How can a binder cover exposed nonpolar side chains when charged loops lie all around them? That is the problem at this site on Immunity protein 22 from Enterobacteriaceae, where strands bearing phenylalanine, proline and isoleucine adjoin largely acidic loops. All structures and binding effects here are computed predictions, not measurements.

Target: MSRDFSVYLHAAKMPAPPAWRAEIKQQGFACDLDDDFDPLTFSGFLPCPVEEKISGFEYYARELDDDDFAELDGVQPFNYSITFCAGSRPAETMAALAAASCLAKLSGGVLYDFYSGEMILAEHAVEWAKSQTA

Starting nanobody: EVQLVESGGGLVQPGGSLTLSCAASGFTSRPIMAAWYRQAPGKKRELVAGIFHGGRAFYMDSVKGRFTISRDNAKNSVYLQMNSLRAEDTAVYYCARLTNSGRSGEDFDHWGQGTLVTVSS

The predicted pose of the binder on its target:
């Protein structure tokens, strides 16, 4: 079963990929995010090796439109979403959790877990992600 | 039809050097990632080094500073320069390439047949 997550953020708060990679390492995730891509326009598989295994997730960047703002109730000034689609292997879920949680933290965005339907605020995102990898 | 062909393996003395090459043919897209793995007798296959599409490399700790992975996009080839070789580097070395990945998340979707490196005096 795949696991999917979205991070809603303001595009102006999107971290540079090297800073994103560094945060993943600083938080203690054993993941090595590919850091040579345009995080606002890239779509496709983004490699993120976990320990000694090659891993990653499908990555989709999208501008939010008026319908999206209505679903977010206009509470947050978000104009962008990044969707992370992990495959069925634990290493892929781990990579997606590490990347999505650190993005939420760095951008001040919110993380949405499609599986549980939970919205996780930036300040809780990394701790929440670590609770999902047990 | 797609192929990965390793070359450059052989017998070398401790402290010596060897360059492995991996030529890719039959692929219609550029690789997302390429890597070298090795398998010593009685051990699990292990990642040695990898290289991202953008050219950033990563290494297992035991080979850092001794091995260098590189690539030549024009030749669709990946290399492993091995210096200061030790007896424990003896293994069959495999080239691996990731060209497609869906949500299935396979580690690598293409592997070579391997080239033997023996480090012995």
């Amino acid at each position: 079963m795949s696991r999917d997550f979205s991070v809603y953020l303001h595009a102006a708060k999107m971290p540079a990929p090297p800073a994103w990679r560094a945060e993943i390492k600083q938080q203690g995730f054993a993941c090595d995010l590919d850091d040579d891509f345009d995080p606002l326009t890239f779509s496709g598989f983004l490699p993120c090796p976990v320990e000694e295994k090659i891993s990653g997730f499908e990555y989709y960047a999208r501008e939010l439109d008026d319908d999206d703002f209505a679903e977010l109730d206009g509470v947050q000034p978000f104009n962008y979403s990044i969707t992370f689609c992990a495959g069925s292997r634990p290493a892929e879920t781990m990579a997606a959790l590490a990347a999505a949680s650190c993005l939420a933290k760095l951008s001040g965005g919110v993380l949405y877990d499609f599986y549980s339907g939970e919205m996780i605020l930036a300040e809780h995102a990394v701790e929440w992600a670590k609770s999902q990898t047990a | 039809e797609v192929q990965l062909v390793e070359s450059g393996g052989g017998l070398v003395q401790p402290g010596g050097s060897l360059t492995l090459s991996c030529a890719a043919s039959g692929f219609t897209s550029r690789p997302i990632m390429a890597a070298w793995y090795r398998q010593a007798p009685g051990k699990k296959r292990e990642l040695v080094a990898g290289i991202f599409h953008g050219g950033r490399a990563f290494y297992m700790d035991s080979v850092k500073g001794r091995f260098t992975i590189s690539r030549d996009n024009a030749k669709n080839s990946v290399y492993l320069q091995m210096n200061s070789l030790r007896a424990e580097d003896t293994a069959v070395y495999y080239c691996a390439r990731l060209t497609n990945s869906g949500r299935s998340g396979e580690d690598f979707d293409h592997w070579g047949q391997g080239t033997l490196v023996t480090v012995s005096s």

Numbering is sequential along each chain, and residues are the binder's unless marked as the target's. Each step builds on the running best, and only predicted improvements carry forward.

## Step 1

Problem: With phenylalanine in place of Ile32, tyrosine in place of Gly105 and tryptophan in place of Asp107, is predicted binding stronger or weaker?

Solution: Weaker. In CDR1, Ile32 rests on target Phe45 and Pro47; in CDR3, Gly105's backbone hydrogen-bonds to target Arg89, which Asp107 grazes. The variant cannot be placed reliably, perhaps from crowding, but no single mutation can be blamed.

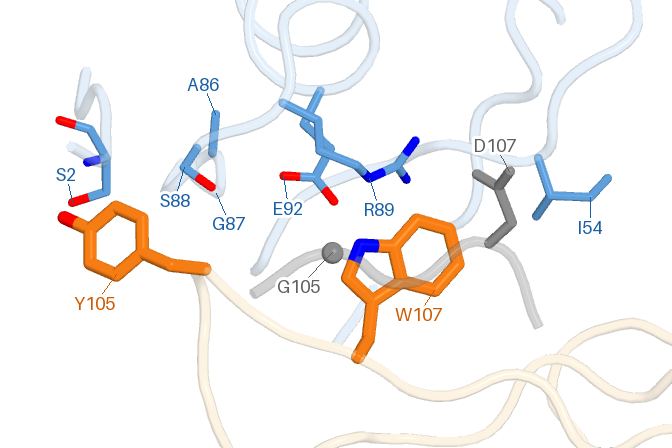
Tyr105 and Trp107 overlaid on the earlier pose near target Arg89, with old side chains gray, new ones orange and target residues blue. In every panel, a dashed line is a polar contact in that particular model; a bond that most other predictions lack is treated as absent in the text.

## Step 2

Problem: Does threonine in place of Ile32 improve predicted binding?

Solution: No, it stays about the same. The smaller, polar threonine keeps target Pro47 but loses target Phe45. A new hydrogen bond from Arg103 to target Ser2 may compensate.

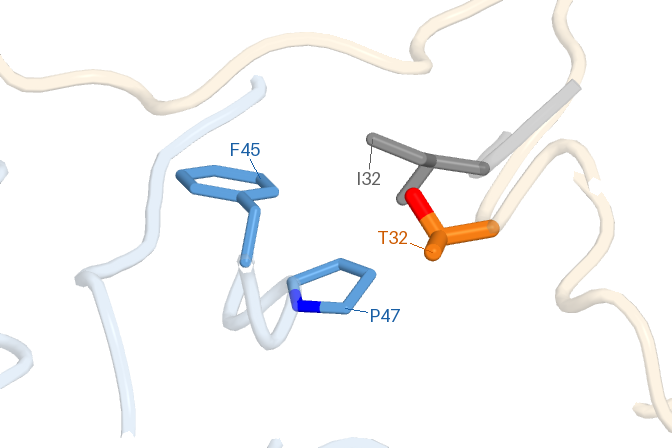
Threonine in place of Ile32, with target Phe45 and Pro47.

## Step 3

Problem: Do phenylalanine in place of Met33, methionine in place of Arg103 and tyrosine in place of Phe108 help the binder stick?

Solution: No, predicted binding is far worse. Met33 covers target Pro47 and Pro49, Phe108 meets target Ile54, and Arg103 lacks a steady partner. No dependable arrangement emerges afterward, possibly because that nonpolar packing is disturbed.

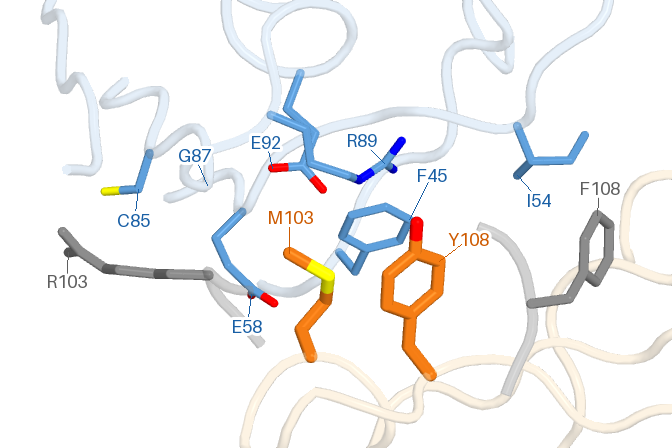
Tyr108 and Met103 overlaid on the earlier pose near target Phe45, Ile54 and Glu58.

## Step 4

Problem: What is lysine in place of Ser101 expected to do to binding?

Solution: Enhance it, so lysine carries forward. In CDR3, serine only brushes target Phe45 and Glu58. Lysine lies against target Phe45 and forms a salt bridge with target Glu92, apparently outweighing repulsion from target Arg89.

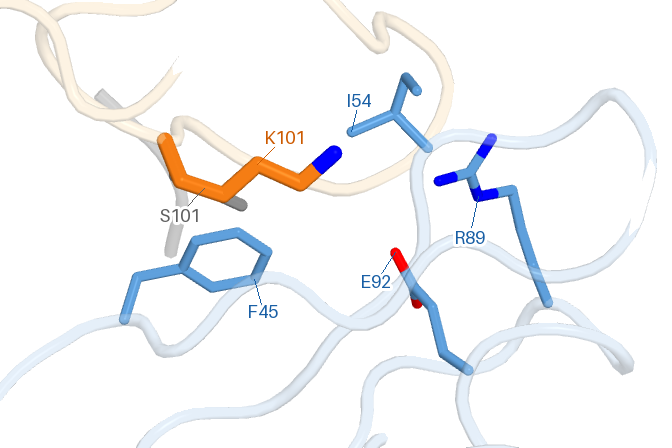
Lysine in place of Ser101, with target Phe45, Arg89 and Glu92.

## Step 5

Problem: Would histidine in place of Arg56 make modelled binding weaker or stronger?

Solution: Far weaker. Despite nearby target Arg21, this CDR2 arginine forms salt bridges with target Asp32 and Asp35 and hydrogen-bonds to target Leu33's backbone. Histidine, shorter and mostly neutral, probably cannot maintain these links, and the binder's placement becomes uncertain.

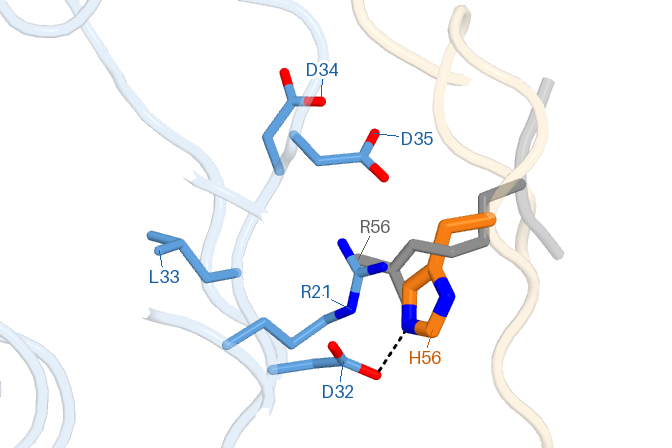
Histidine in place of Arg56, with target Asp32, Leu33 and Asp35.

## Step 6

Problem: What happens with leucine in place of Gly54?

Solution: Predicted binding decreases sharply. This CDR2 glycine only skims target Asp36, and the variant has no clear binding mode, so contacts explain little. Leucine may lack room or strain the loop.

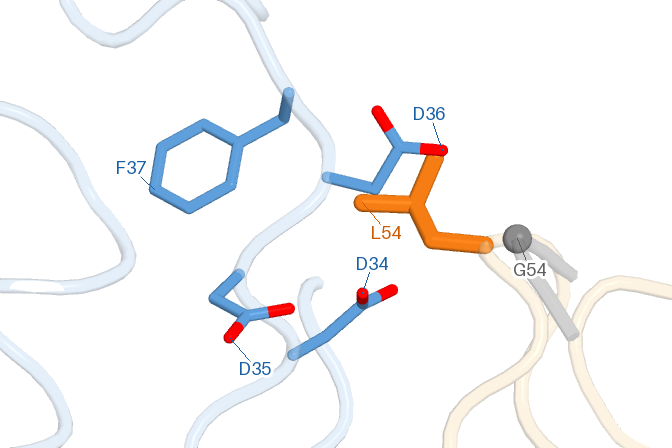
Leucine in place of Gly54, overlaid on the earlier pose near target Asp36.

## Step 7

Problem: Do tryptophan in place of Phe52, proline in place of Asn100 and aspartate in place of Gly102 give a stronger or weaker predicted binder?

Solution: A stronger one, and all three carry forward. In CDR2, tryptophan retains packing on target Asp34, Pro47 and Pro49, while its ring NH permits a hydrogen bond to target Asp32. Unlike the unengaged asparagine, Pro100 meets target Phe42 and makes a backbone hydrogen bond with target Phe45. Position 102 remains without a steady partner. The binder also shifts, bringing framework Leu47 onto target Lys53 and Ile54 and taking Lys101 off target Phe45. This step alone cannot apportion credit.

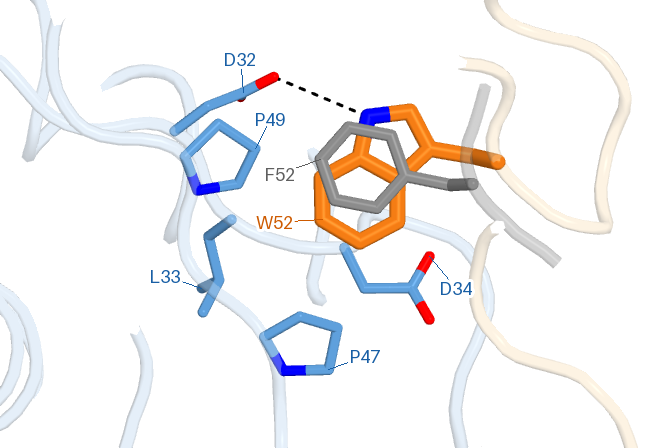
Tryptophan in place of Phe52, with target Asp32, Pro47 and Pro49.

## Step 8

Problem: Does valine in place of Pro100 improve predicted binding?

Solution: No, it worsens. Valine loses both the packing on target Phe42 and the backbone bond to target Phe45. Proline's ring may hold CDR3 in a shape that permits them.

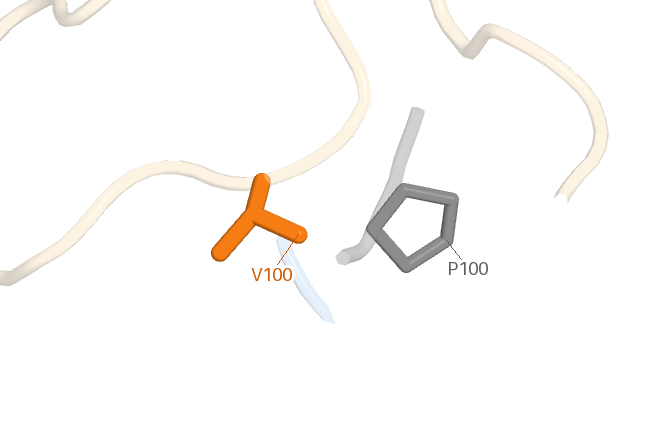
Valine in place of Pro100, with the old binder overlaid on the new pose.

## Step 9

Problem: Does phenylalanine in place of Trp52 help the binder stick?

Solution: No, predicted binding is far worse. Phenylalanine still covers target Pro47 and Pro49 but cannot hydrogen-bond to target Asp32. The binder shifts, and Ile32 and Pro100 leave target Phe42. This reversal isolates tryptophan's importance in the running best.

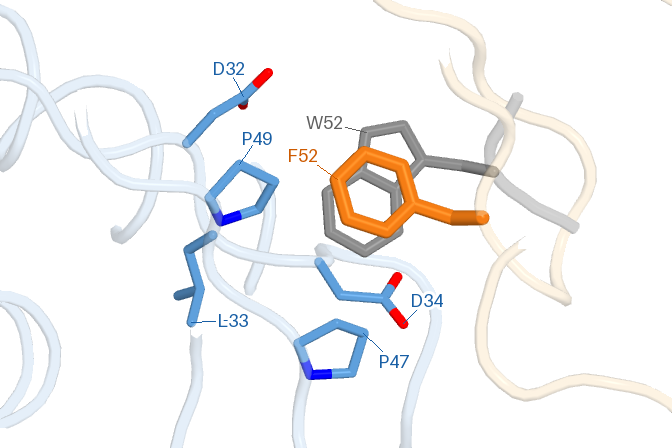
Phenylalanine in place of Trp52, with target Asp32, Pro47 and Pro49.

## Step 10

Problem: What are tryptophan in place of Ala35, glutamate in place of Arg56 and lysine in place of Glu106 expected to do to binding?

Solution: Diminish it greatly. Ala35 grazes target Ile54, Arg56 pairs with target Asp32 and Asp35, and Glu106 touches target Lys53. The variant has no trustworthy placement. Both charge reversals could cause repulsion and tryptophan could crowd, but their effects cannot be separated.

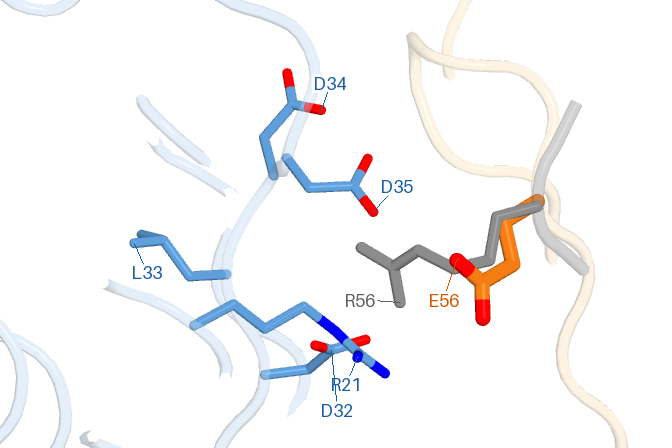
Glutamate in place of Arg56, overlaid on the earlier pose near target Asp32 and Asp35.

## Step 11

Problem: Would tyrosine in place of Pro100 make modelled binding weaker or stronger?

Solution: Weaker. Tyrosine loses proline's hold on target Phe42 and Phe45, and Asp107 loses its salt bridge to target Arg89. A new bridge from Arg103 to target Asp4 seems insufficient compensation.

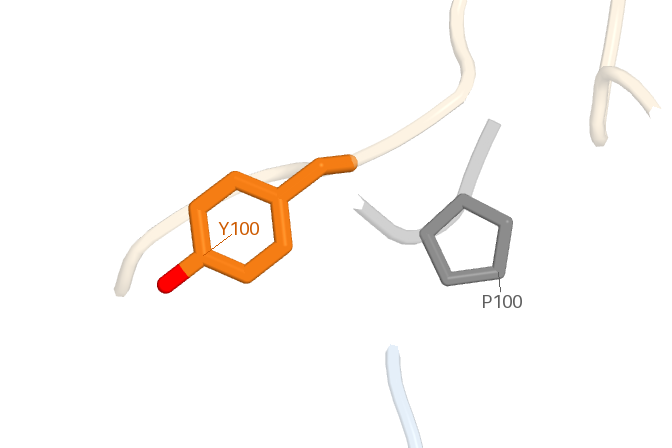
Tyrosine in place of Pro100, with the old binder overlaid on the new pose.

## Step 12

Problem: What happens with tryptophan in place of Pro100?

Solution: Predicted binding decreases. Tryptophan merely brushes target Gly44 and Phe45, giving up proline's packing and backbone bond. With valine and tyrosine also faring worse, loop shape seems to matter more than nonpolar bulk.

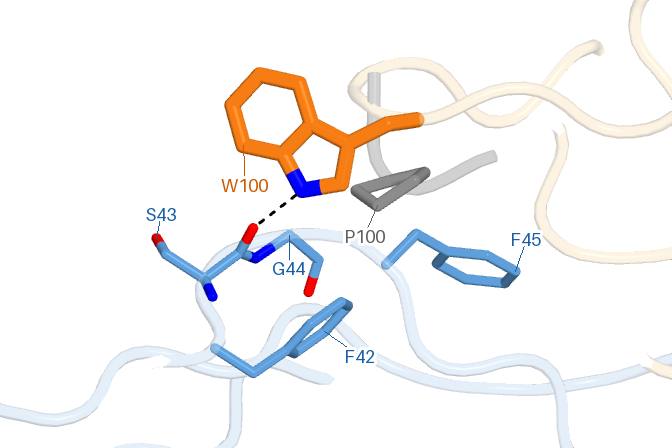
Tryptophan in place of Pro100, with target Phe42, Gly44 and Phe45.

## Step 13

Problem: In the current running best, does threonine in place of Ile32 give a stronger or weaker predicted binder?

Solution: A stronger one, and threonine carries forward. Both side chains touch target Phe42 and Pro47, so contacts do not explain the gain. The same mutation is neutral in step 2, suggesting that its value depends on the surrounding design.

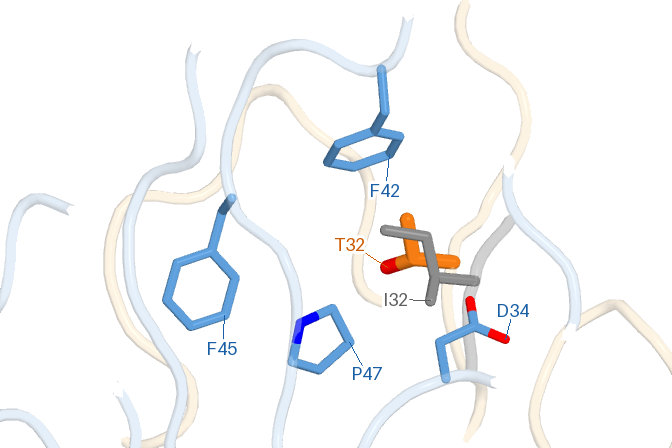
Threonine in place of Ile32, with target Phe42 and Pro47.

## Step 14

Problem: Does threonine in place of Met33 improve predicted binding?

Solution: No, it is far worse. This CDR1 methionine spans target Pro47, Pro49 and Ile54. Threonine is probably too short and polar to cover them, and the binder's orientation becomes unclear.

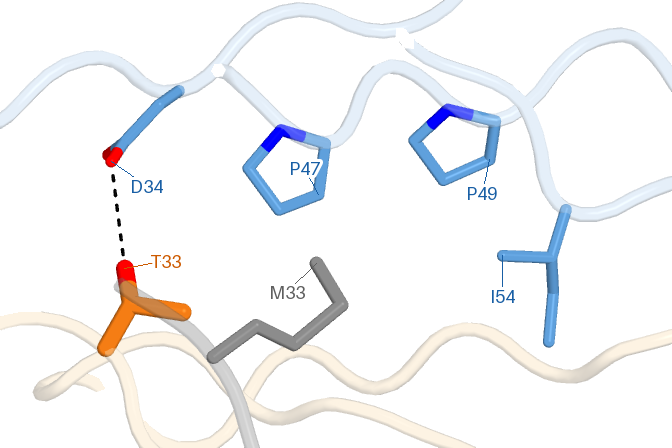
Threonine in place of Met33, with target Pro47, Pro49 and Ile54.

## Step 15

Problem: Does proline in place of Met33 help the binder stick?

Solution: No, predicted binding falls steeply, with no reliable model of the complex. Though nonpolar, proline lacks methionine's reach across the target's strands and may distort the backbone.

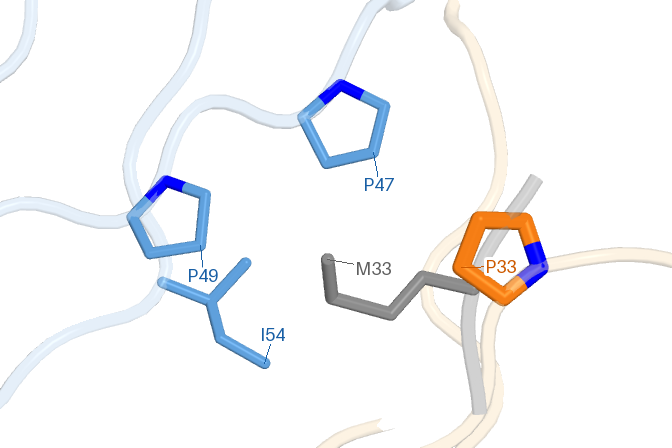
Proline in place of Met33, overlaid on the earlier pose near target Pro47, Pro49 and Ile54.

## Step 16

Problem: What is glutamate in place of Asp107 expected to do to binding?

Solution: Little, so aspartate stays. Either acid pairs with target Arg89. Added salt bridges from Arg103 to target Glu58 and Glu106 to target Lys53 bring no clear benefit.

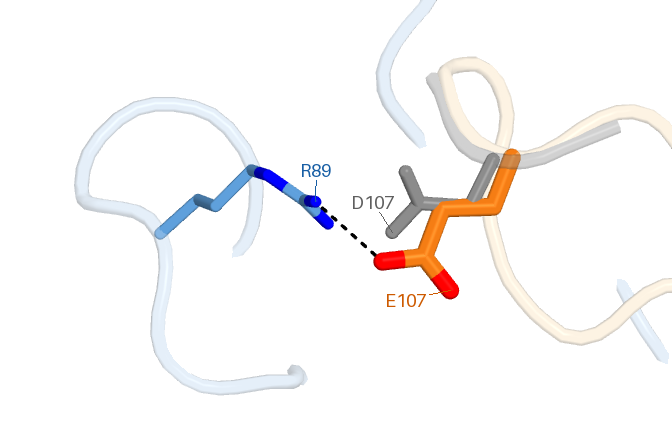
Glutamate in place of Asp107, with target Arg89.

## Step 17

Problem: Would tyrosine in place of Asp102 make modelled binding weaker or stronger?

Solution: Weaker. Asp102 now lies against target Phe45, and so does tyrosine, leaving the decline unexplained by contacts.

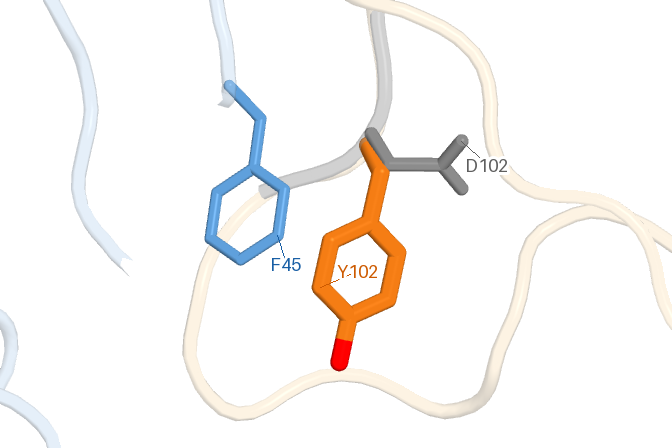
Tyrosine in place of Asp102, with target Phe45.

## What the predictions favor

The overall best design carries Thr32, Trp52, Pro100, Lys101 and Asp102, and is predicted to bind far better than the start.

Final nanobody: EVQLVESGGGLVQPGGSLTLSCAASGFTSRPTMAAWYRQAPGKKRELVAGIWHGGRAFYMDSVKGRFTISRDNAKNSVYLQMNSLRAEDTAVYYCARLTPKDRSGEDFDHWGQGTLVTVSS

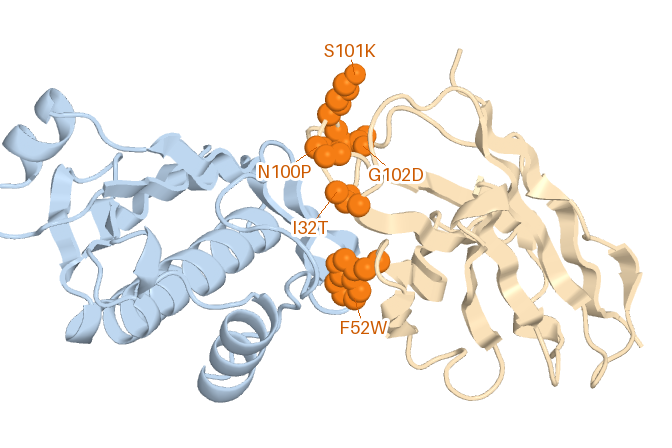
The final complex, with the target pale blue, the binder pale orange and mutated side chains as orange spheres.

The predictions favor a long, flexible nonpolar side chain, Met33, across target Pro47, Pro49 and Ile54, with Leu47 and Phe58 packing alongside. At the target's acidic loop they favor Arg56 for charge and reach, and Trp52 for an aromatic ring that also donates a hydrogen bond.

Beside target Phe42 they favor rigid Pro100 and, in this setting, small Thr32. Lysine helps at 101 when introduced, plausibly through target Glu92; aspartate beats tyrosine at 102; and either acid at 107 suits target Arg89. They disfavor shortening Met33, removing Arg56's positive charge, putting leucine's bulk at Gly54 and trading Pro100 for larger side chains.